# Reading a nanobody interface on a bacterial DAC domain

How does a binder grip a surface where charged and oily side chains sit side by side? Covering hydrophobic groups sheds water favorably, but covering a charge is costly unless the binder offers it a polar partner. That is the problem posed by this site, a patch of helices and loops on a DAC domain-containing protein from Gammaproteobacteria.

Target sequence: MFLNVVIDKVNKGLPIGFTGLGIILIDEEIGSLPVSPLLSEIGFQSKLSDAKKIVDFLFSISNVTDERHDGFHIVSQKKGLSKISQYFSPTIPQDFNGTVFDVGARYRTAQYGSLYENVTSVIVVSQKGQISVAKDGCVELIVE

Starting nanobody (VHH): EVQLVESGGGLVQAGGSLRLSCVASGIILEDHVMAWYRQPPGNERDWVATIVDEFLSYADSVKGRFTVSRDNAKNTLYLQMNSLEPEDTATYYCWDVTEYIWGQGTLVTVSS

Folding the sequences together gives this model.
């Protein structure tokens, strides 16, 4: 399970200057997700499908000095790493009345983004290594 | 114990080429996410290139001039640097992303 690989990476330790990260976990295809690139995608080609290697790579770019650290990264459970550094702008449902995790825009984006049908979950790792999983509009903190 | 040892740095004229090597022990490089970083004098370490499996990525400042590669039989990571510019002057570091291990660095000086 992809989440377990993220948990294992955090337990191994955080790299110096870790910025946290957001991962949009989708089943297969990006579809019509409301994402747009923060950086030029010229020359980006990913065939990474191994979860451990994907997580290692994403942690490596999540550094204050690496321009790729910003935004959300998209991982397909069936196809592997699909995109990095995406501006993720999910719409807020008019009838949403669930509890909002009021700790910053990244977590609210994850919560609302998890309502999209092709999104399995949105994983957020804080700068301090706290792991939150948003699924179906519900946010759960993973205790370590 | 994991160790990374860089070599191949030196003084080179602008427009020249160098190939850096990073020999690994205690790991199998093929199984890890590996990267090159550089630290210009008086500045922070900057990402240069990453290799994992067949996935290669490069910083915009080196794209088209630098090539990262790996020789699995020698457990060695390479950085081929072509068309060198004075702005490429830095200490270059091999980084095992998987293990959080840095090499000692190798100095590259590009004169104008």
């Amino acid at each position: 399970m992809f989440l377990n690989v993220v948990i294992d990476k955090v337990n191994k330790g955080l790299p110096i200057g870790f910025t946290g990260l957001g991962i949009i976990l989708i089943d297969e295809e990006i579809g019509s997700l409301p994402v747009s690139p923060l950086l030029s995608e010229i020359g980006f080609q990913s065939k990474l499908s191994d979860a451990k290697k994907i997580v290692d790579f994403l942690f490596s770019i999540s550094n204050v000095t690496d321009e790729r650290h910003d935004g959300f990264h998209i991982v397909s459970q069936k196809k592997g790493l699909s995109k990095i550094s995406q501006y993720f702008s999910p719409t807020i449902p008019q009838d949403f009345n669930g509890t909002v995790f009021d700790v910053g825009a990244r977590y609210r984006t994850a919560q609302y983004g998890s309502l999209y049908e092709n999104v399995t979950s949105v994983i957020v790792v804080s700068q301090k290594g706290q792991i939150s999983v948003a699924k179906d509009g519900c946010v759960e903190l993973i205790v370590e | 114990e994991v160790q990374l040892v860089e070599s191949g740095g030196g003084l080179v004229q602008a427009g020249g080429s160098l190939r850096l090597s990073c020999v690994a022990s205690g790991i199998i490089l093929e199984d890890h996410v590996m990267a090159w970083y550089r630290q210009p004098p008086g500045n922070e370490r900057d990402w240069v290139a990453t290799i994992v499996d067949e996935f290669l990525s490069y910083a915009d400042s080196v794209k088209g001039r630098f090539t990262v590669s790996r020789d699995n039989a020698k457990n060695t990571l390479y950085l081929q640097m072509n068309s060198l510019e004075p702005e490429d002057t830095a200490t270059y570091y091999c980084w095992d992303v998987t293990e959080y291990i840095w090499g000692q660095g190798t100095l590259v000086t590009v004169s104008s």

Residues are numbered sequentially along each chain, not by an antibody scheme. Each variant makes an edit to the nanobody and is compared with the parent sequence, the best design up to that point. All structures and outcomes here are computational predictions about the interface, not measurements.

## 1. V97->Q

What happens when a CDR3 valine becomes a longer, polar glutamine?

Result: The variant is predicted to bind far worse and is dropped. Binder V97 rests against target D56 and S60, while its backbone hydrogen-bonds to target K9. With glutamine, no reliable complex emerges. The spot may be too tight for a long side chain.

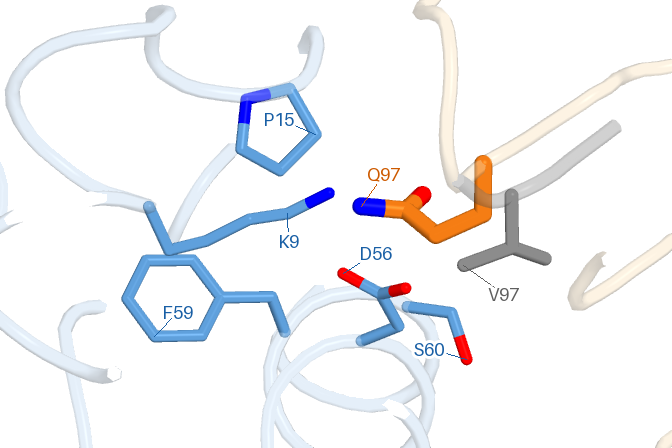
V97->Q near target K9, D56 and S60, with the old side chain in gray, the new one in orange and target residues in blue. Dashes in these pictures mark polar contacts in a single prediction; the discussion ignores those that don't recur across predictions.

## 2. D53->S

How does a neutral serine compare with this CDR2 aspartate?

Result: Predicted affinity falls sharply, so aspartate stays. Binder D53 forms a salt bridge with target K53, and the serine variant has no dependable placement. Serine is shorter and uncharged, which probably leaves the lysine without a good partner.

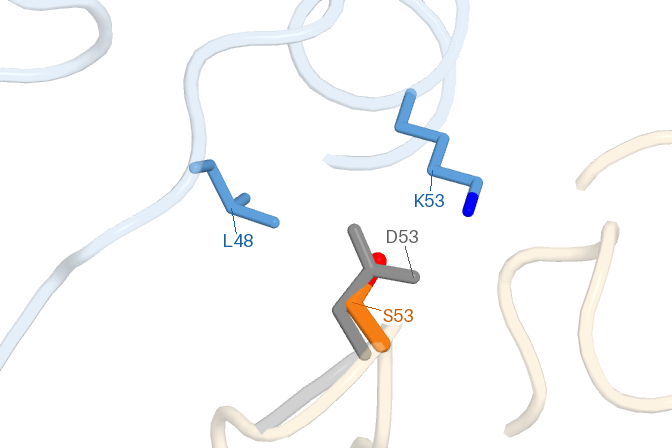
D53->S near target L48 and K53, with the variant laid onto the parent's pose.

## 3. D31->N

What if an aspartate in CDR1 keeps its shape but loses its charge?

Result: Predicted binding is essentially unchanged, and the edit is not kept. Binder residue 31 only grazes target K53, as either acid or amide. Being near a lysine apparently counts for less than pairing with it.

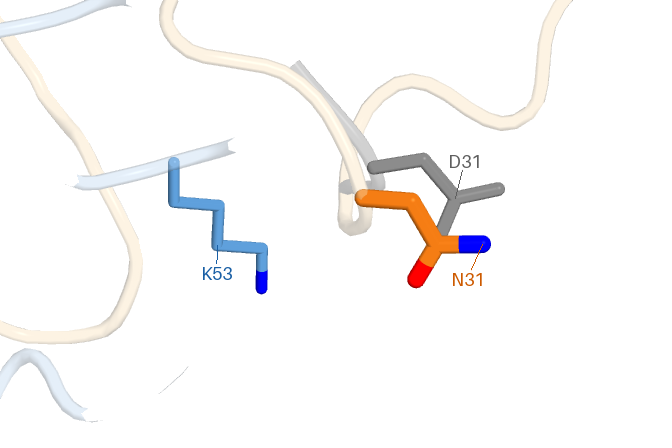
D31->N beside target K53.

## 4. D31->S

And if the same side chain becomes smaller as well as neutral?

Result: The variant is expected to bind about as well as the parent sequence, which stands. Serine also just brushes target K53, suggesting that position 31 lies at the rim, where neither charge nor length matters much.

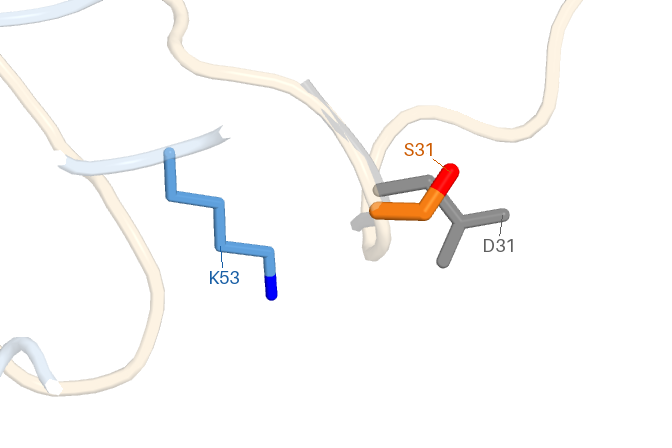
D31->S beside target K53.

## 5. S57->E

What does a negative charge do at position 57 of CDR2?

Result: This variant is expected to be a stronger binder and becomes the parent sequence. Binder S57 hydrogen-bonds to target R68. Glutamate makes a salt bridge with that arginine and also lies against target F44. In this pose, either the charge pair or the extra packing could account for the gain.

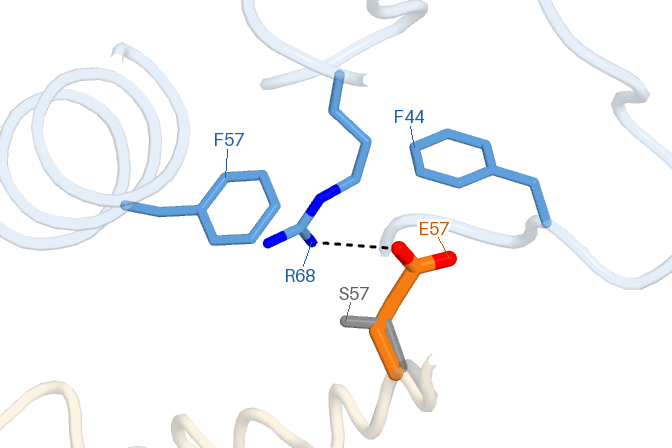
S57->E with target F44, F57 and R68.

## 6. F55->L

How does leucine fare in place of the aromatic ring in CDR2?

Result: Predicted affinity rises, and L55 is carried forward with E57. Binder F55 touches target F44, Q45, S46, L48 and F57. Leucine keeps all but Q45, and binder D53 now reaches target L48. A smaller, flexible hydrocarbon may settle into this largely hydrophobic patch more comfortably than a rigid ring.

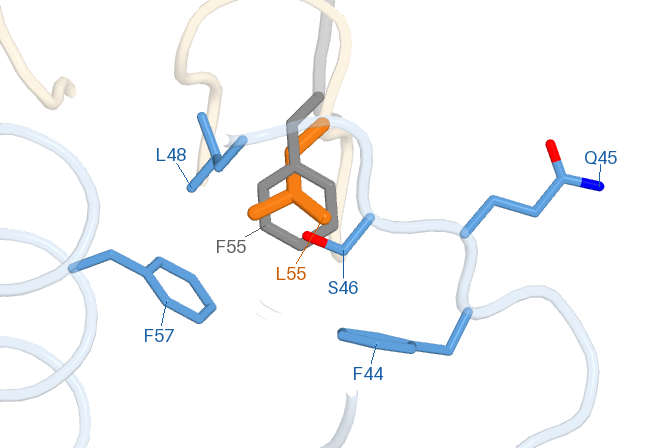
F55->L among target F44, Q45, S46, L48 and F57.

## 7. Y100->H

What follows when the CDR3 tyrosine becomes histidine, a smaller polar ring?

Result: The variant is predicted to bind much worse, and tyrosine remains. Binder Y100 lies against target K9, G13 and P15, hydrogen-bonding to K9 and the G13 backbone. Histidine retains only the P15 contact, probably because it is too short to reach the polar partners. Binder W95 picks up target P15 and S60, while binder L55 loses target S46.

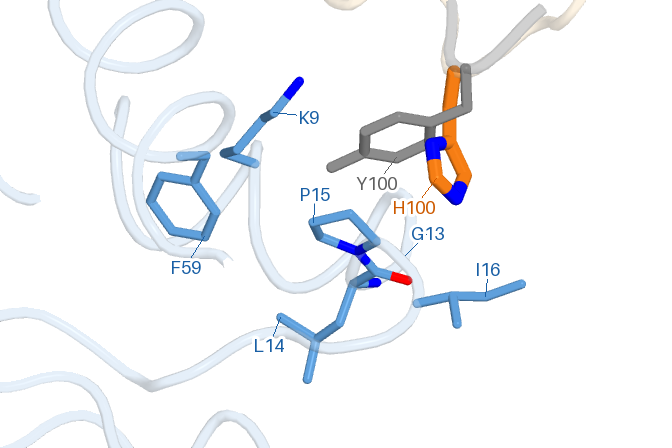
Y100->H near target K9, G13 and P15.

## 8. Y100->W

What about a larger ring at the same position?

Result: A far weaker binder is expected, so the parent sequence holds. Tryptophan touches target K9, P15 and F59 but makes none of tyrosine's hydrogen bonds. Binder T98 also loses its backbone hydrogen bond to target K12, and binder L55 leaves target F44 and S46. More aromatic surface seems a poor substitute for a well-placed polar group.

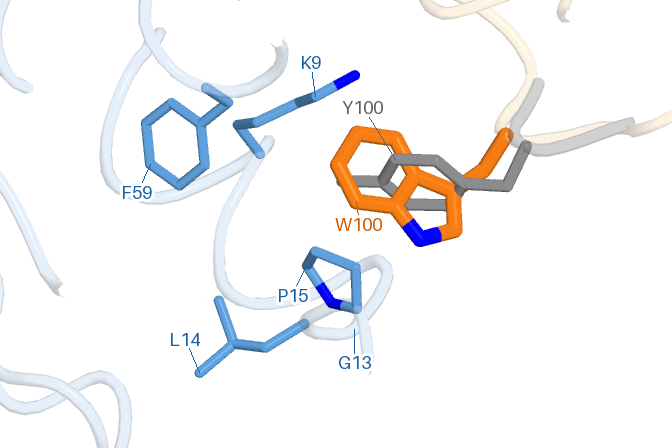
Y100->W near target K9, G13, P15 and F59.

## 9. V33->N

How does a small amide serve in place of a CDR1 valine?

Result: Predicted affinity drops steeply, and the edit is discarded. Binder V33 sits against target D56, and with asparagine the model cannot settle on a binding arrangement. A polar neighbor might seem natural for an aspartate, but an amide that gives up water without finding well-aligned partners can be costly.

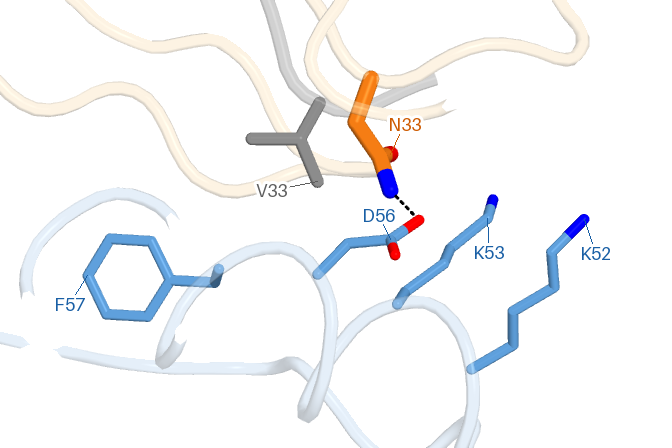
V33->N near target K53, D56 and F57.

## 10. V33->Y

How does a bulky aromatic do in that spot?

Result: This variant is also predicted to bind far worse, leaving V33 in place. No trustworthy complex replaces the valine's contact with target D56. Together, the variants at position 33 suggest a close fit that favors a compact, nonpolar side chain.

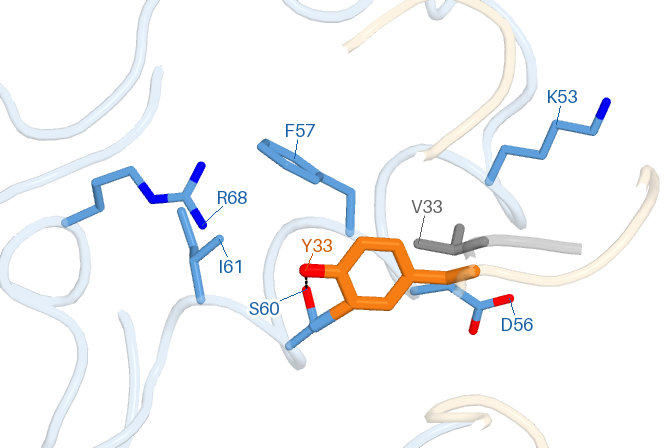
V33->Y near target K53, D56, F57 and S60.

## 11. T50->I

What happens when a CDR2 threonine trades its hydroxyl for more hydrocarbon?

Result: The variant is expected to be a weaker binder and is set aside. Both side chains rest on target F57, but with isoleucine, binder L55 loses target F44. The added bulk may nudge the loop, although the contacts do not establish a cause.

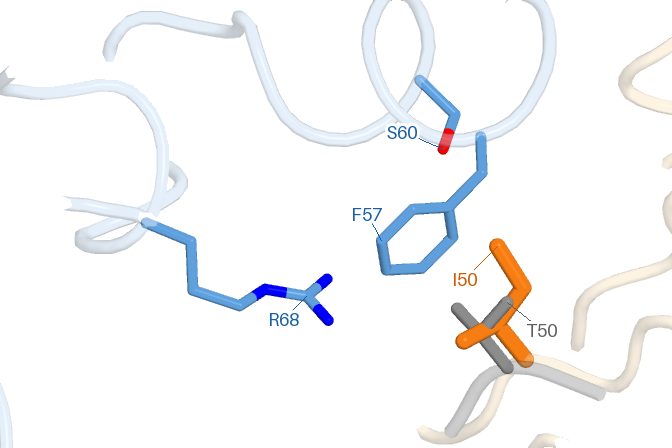
T50->I near target F57, S60 and R68.

## 12. T98->K

What does a positive charge do at position 98 of CDR3?

Result: Predicted affinity falls a long way, so threonine is retained. Binder T98 touches and hydrogen-bonds to target D56, and its backbone bonds to target K12. The lysine variant cannot be placed with any certainty. Lysine could in principle pair with D56, but it is long and may be repelled by target K9 and K12.

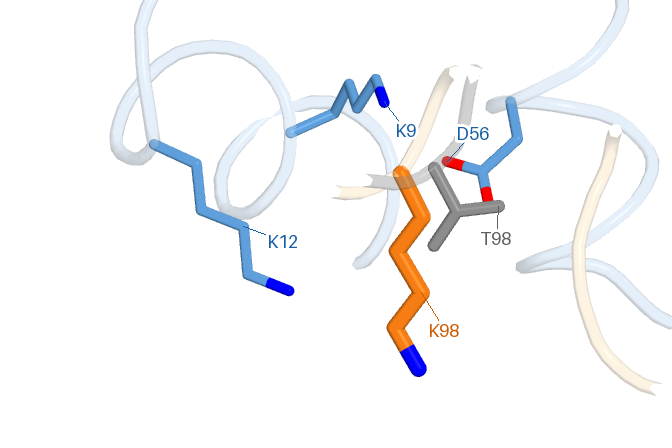
T98->K among target K9, K12 and D56.

## 13. L55->G

What if position 55 has no side chain at all?

Result: The variant is predicted to bind much worse, and L55 stays. Leucine nestles among target F44, S46, L48 and F57, whereas glycine only skims S46. Binder D53 also loses target L48, though binder W95 gains target P15. Glycine likely leaves the hydrophobic patch uncovered and loosens the loop.

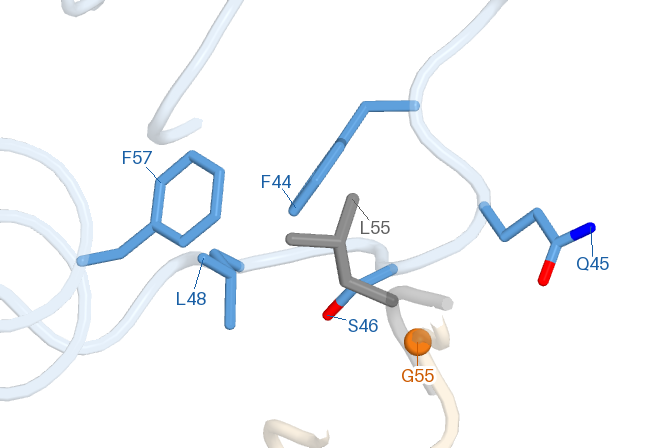
L55->G among target F44, S46, L48 and F57.

## 14. L55->I

How does leucine's isomer compare with leucine itself?

Result: A much weaker binder is expected, and the parent sequence is unchanged. Isoleucine keeps target S46 and L48 but misses both F44 and F57. It has the same atoms as leucine and branches closer to the backbone, so shape appears to matter here beyond hydrophobicity.

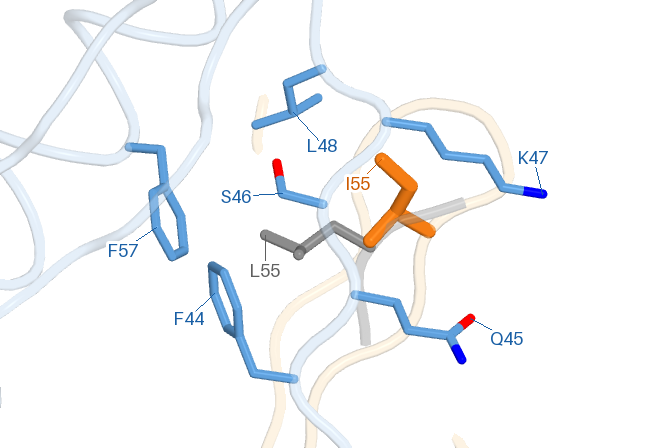
L55->I among target F44, S46, L48 and F57.

## 15. Y100->F

What happens when the CDR3 tyrosine loses only its hydroxyl?

Result: Predicted affinity falls sharply, so Y100 is kept. Phenylalanine has no side-chain group to hydrogen-bond with target K9 or the G13 backbone, and the variant yields no credible complex. Taken with histidine and tryptophan, this points to a need for a hydroxyl held at tyrosine's reach.

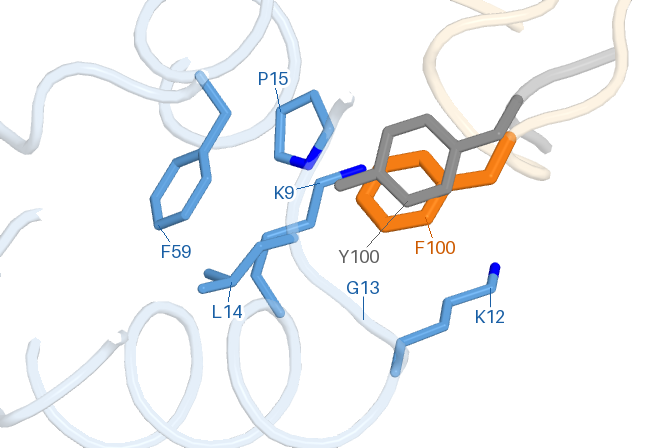
Y100->F near target K9, K12, G13 and P15.

## 16. V52->I

What does one extra carbon do at position 52 of CDR2?

Result: The variant is predicted to bind far worse and is not adopted. Isoleucine preserves valine's contacts with target L48 and K53 and adds F57, while the backbone of binder E30 gains a hydrogen bond to target K53. However, binder L55 loses target F44 and S46. The extra bulk may displace that leucine, a cost the new contacts do not seem to repay.

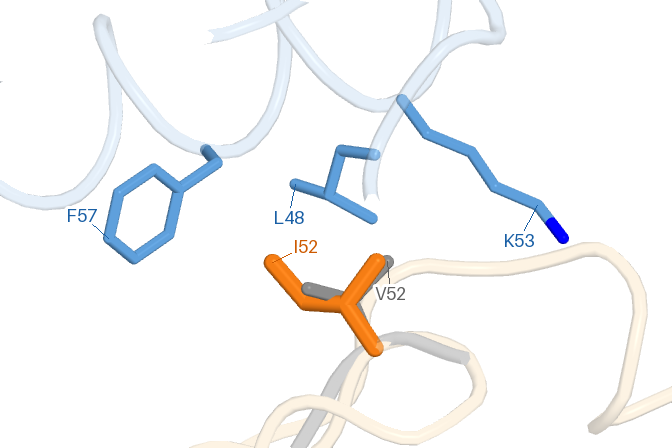
V52->I near target L48, K53 and F57.

## 17. E57->A

What happens when the glutamate introduced earlier is cut back to alanine?

Result: The variant is expected to be a stronger binder and becomes the parent sequence. Going into this edit, binder E57 touches target F44 and F57 but no longer shows its salt bridge to target R68. Alanine keeps only F57, and the nanobody shifts on the target.

In the framework, binder R45 gains target I16, and binder W47 exchanges target R68 for I61 and N63. Binder D53 loses its packing against target L48 and K53, yet still forms the salt bridge. The small side chain may permit a better overall seating, so the gain need not come from alanine's own contact.

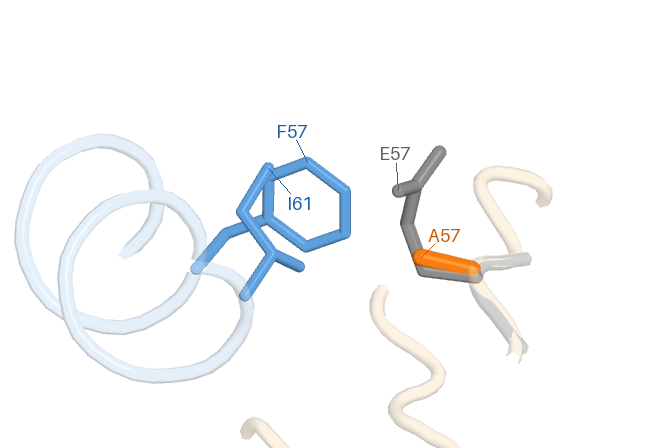
E57->A near target F57 and I61, with the old binder laid onto the new pose.

## The best design

The best design carries F55->L/S57->A, with position 57 reached by way of glutamate. It is predicted to bind far better than the starting nanobody, and its interface is modelled with confidence.

Final sequence: EVQLVESGGGLVQAGGSLRLSCVASGIILEDHVMAWYRQPPGNERDWVATIVDELLAYADSVKGRFTVSRDNAKNTLYLQMNSLEPEDTATYYCWDVTEYIWGQGTLVTVSS

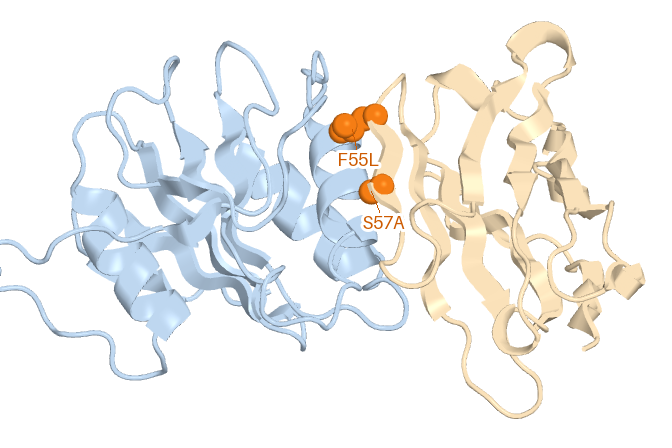
The whole final complex, with the target in pale blue, the binder in pale orange and the side chains that differ from the start as orange spheres.

## What this target wants

The predictions favor a closely fitted CDR2 around target F57. Binder L55 covers target F44 and F57 better, it seems, than the other shapes tried. Binder V52 and T50 also meet F57, with T50 hydrogen-bonding to target S60 in the final pose. Alanine does best of the residues tried at binder position 57, in a pose where framework R45, W47 and W102 add contact with target I16, I61, N63 and V64.

They also favor precise polar partners: an aspartate at binder position 53 for target K53, and a tyrosine at binder position 100 for target K9 and the G13 backbone. Near target D56, compact side chains are preferred, with valine at binder positions 33 and 97 and threonine at 98. Binder position 31 tolerates the small polar alternatives tried.

The changes to avoid, by these predictions, are added bulk at binder positions 33, 50, 52, 97 and 98, an amide at 33, glycine or isoleucine at 55, and loss of the charge at 53 or the hydroxyl at 100.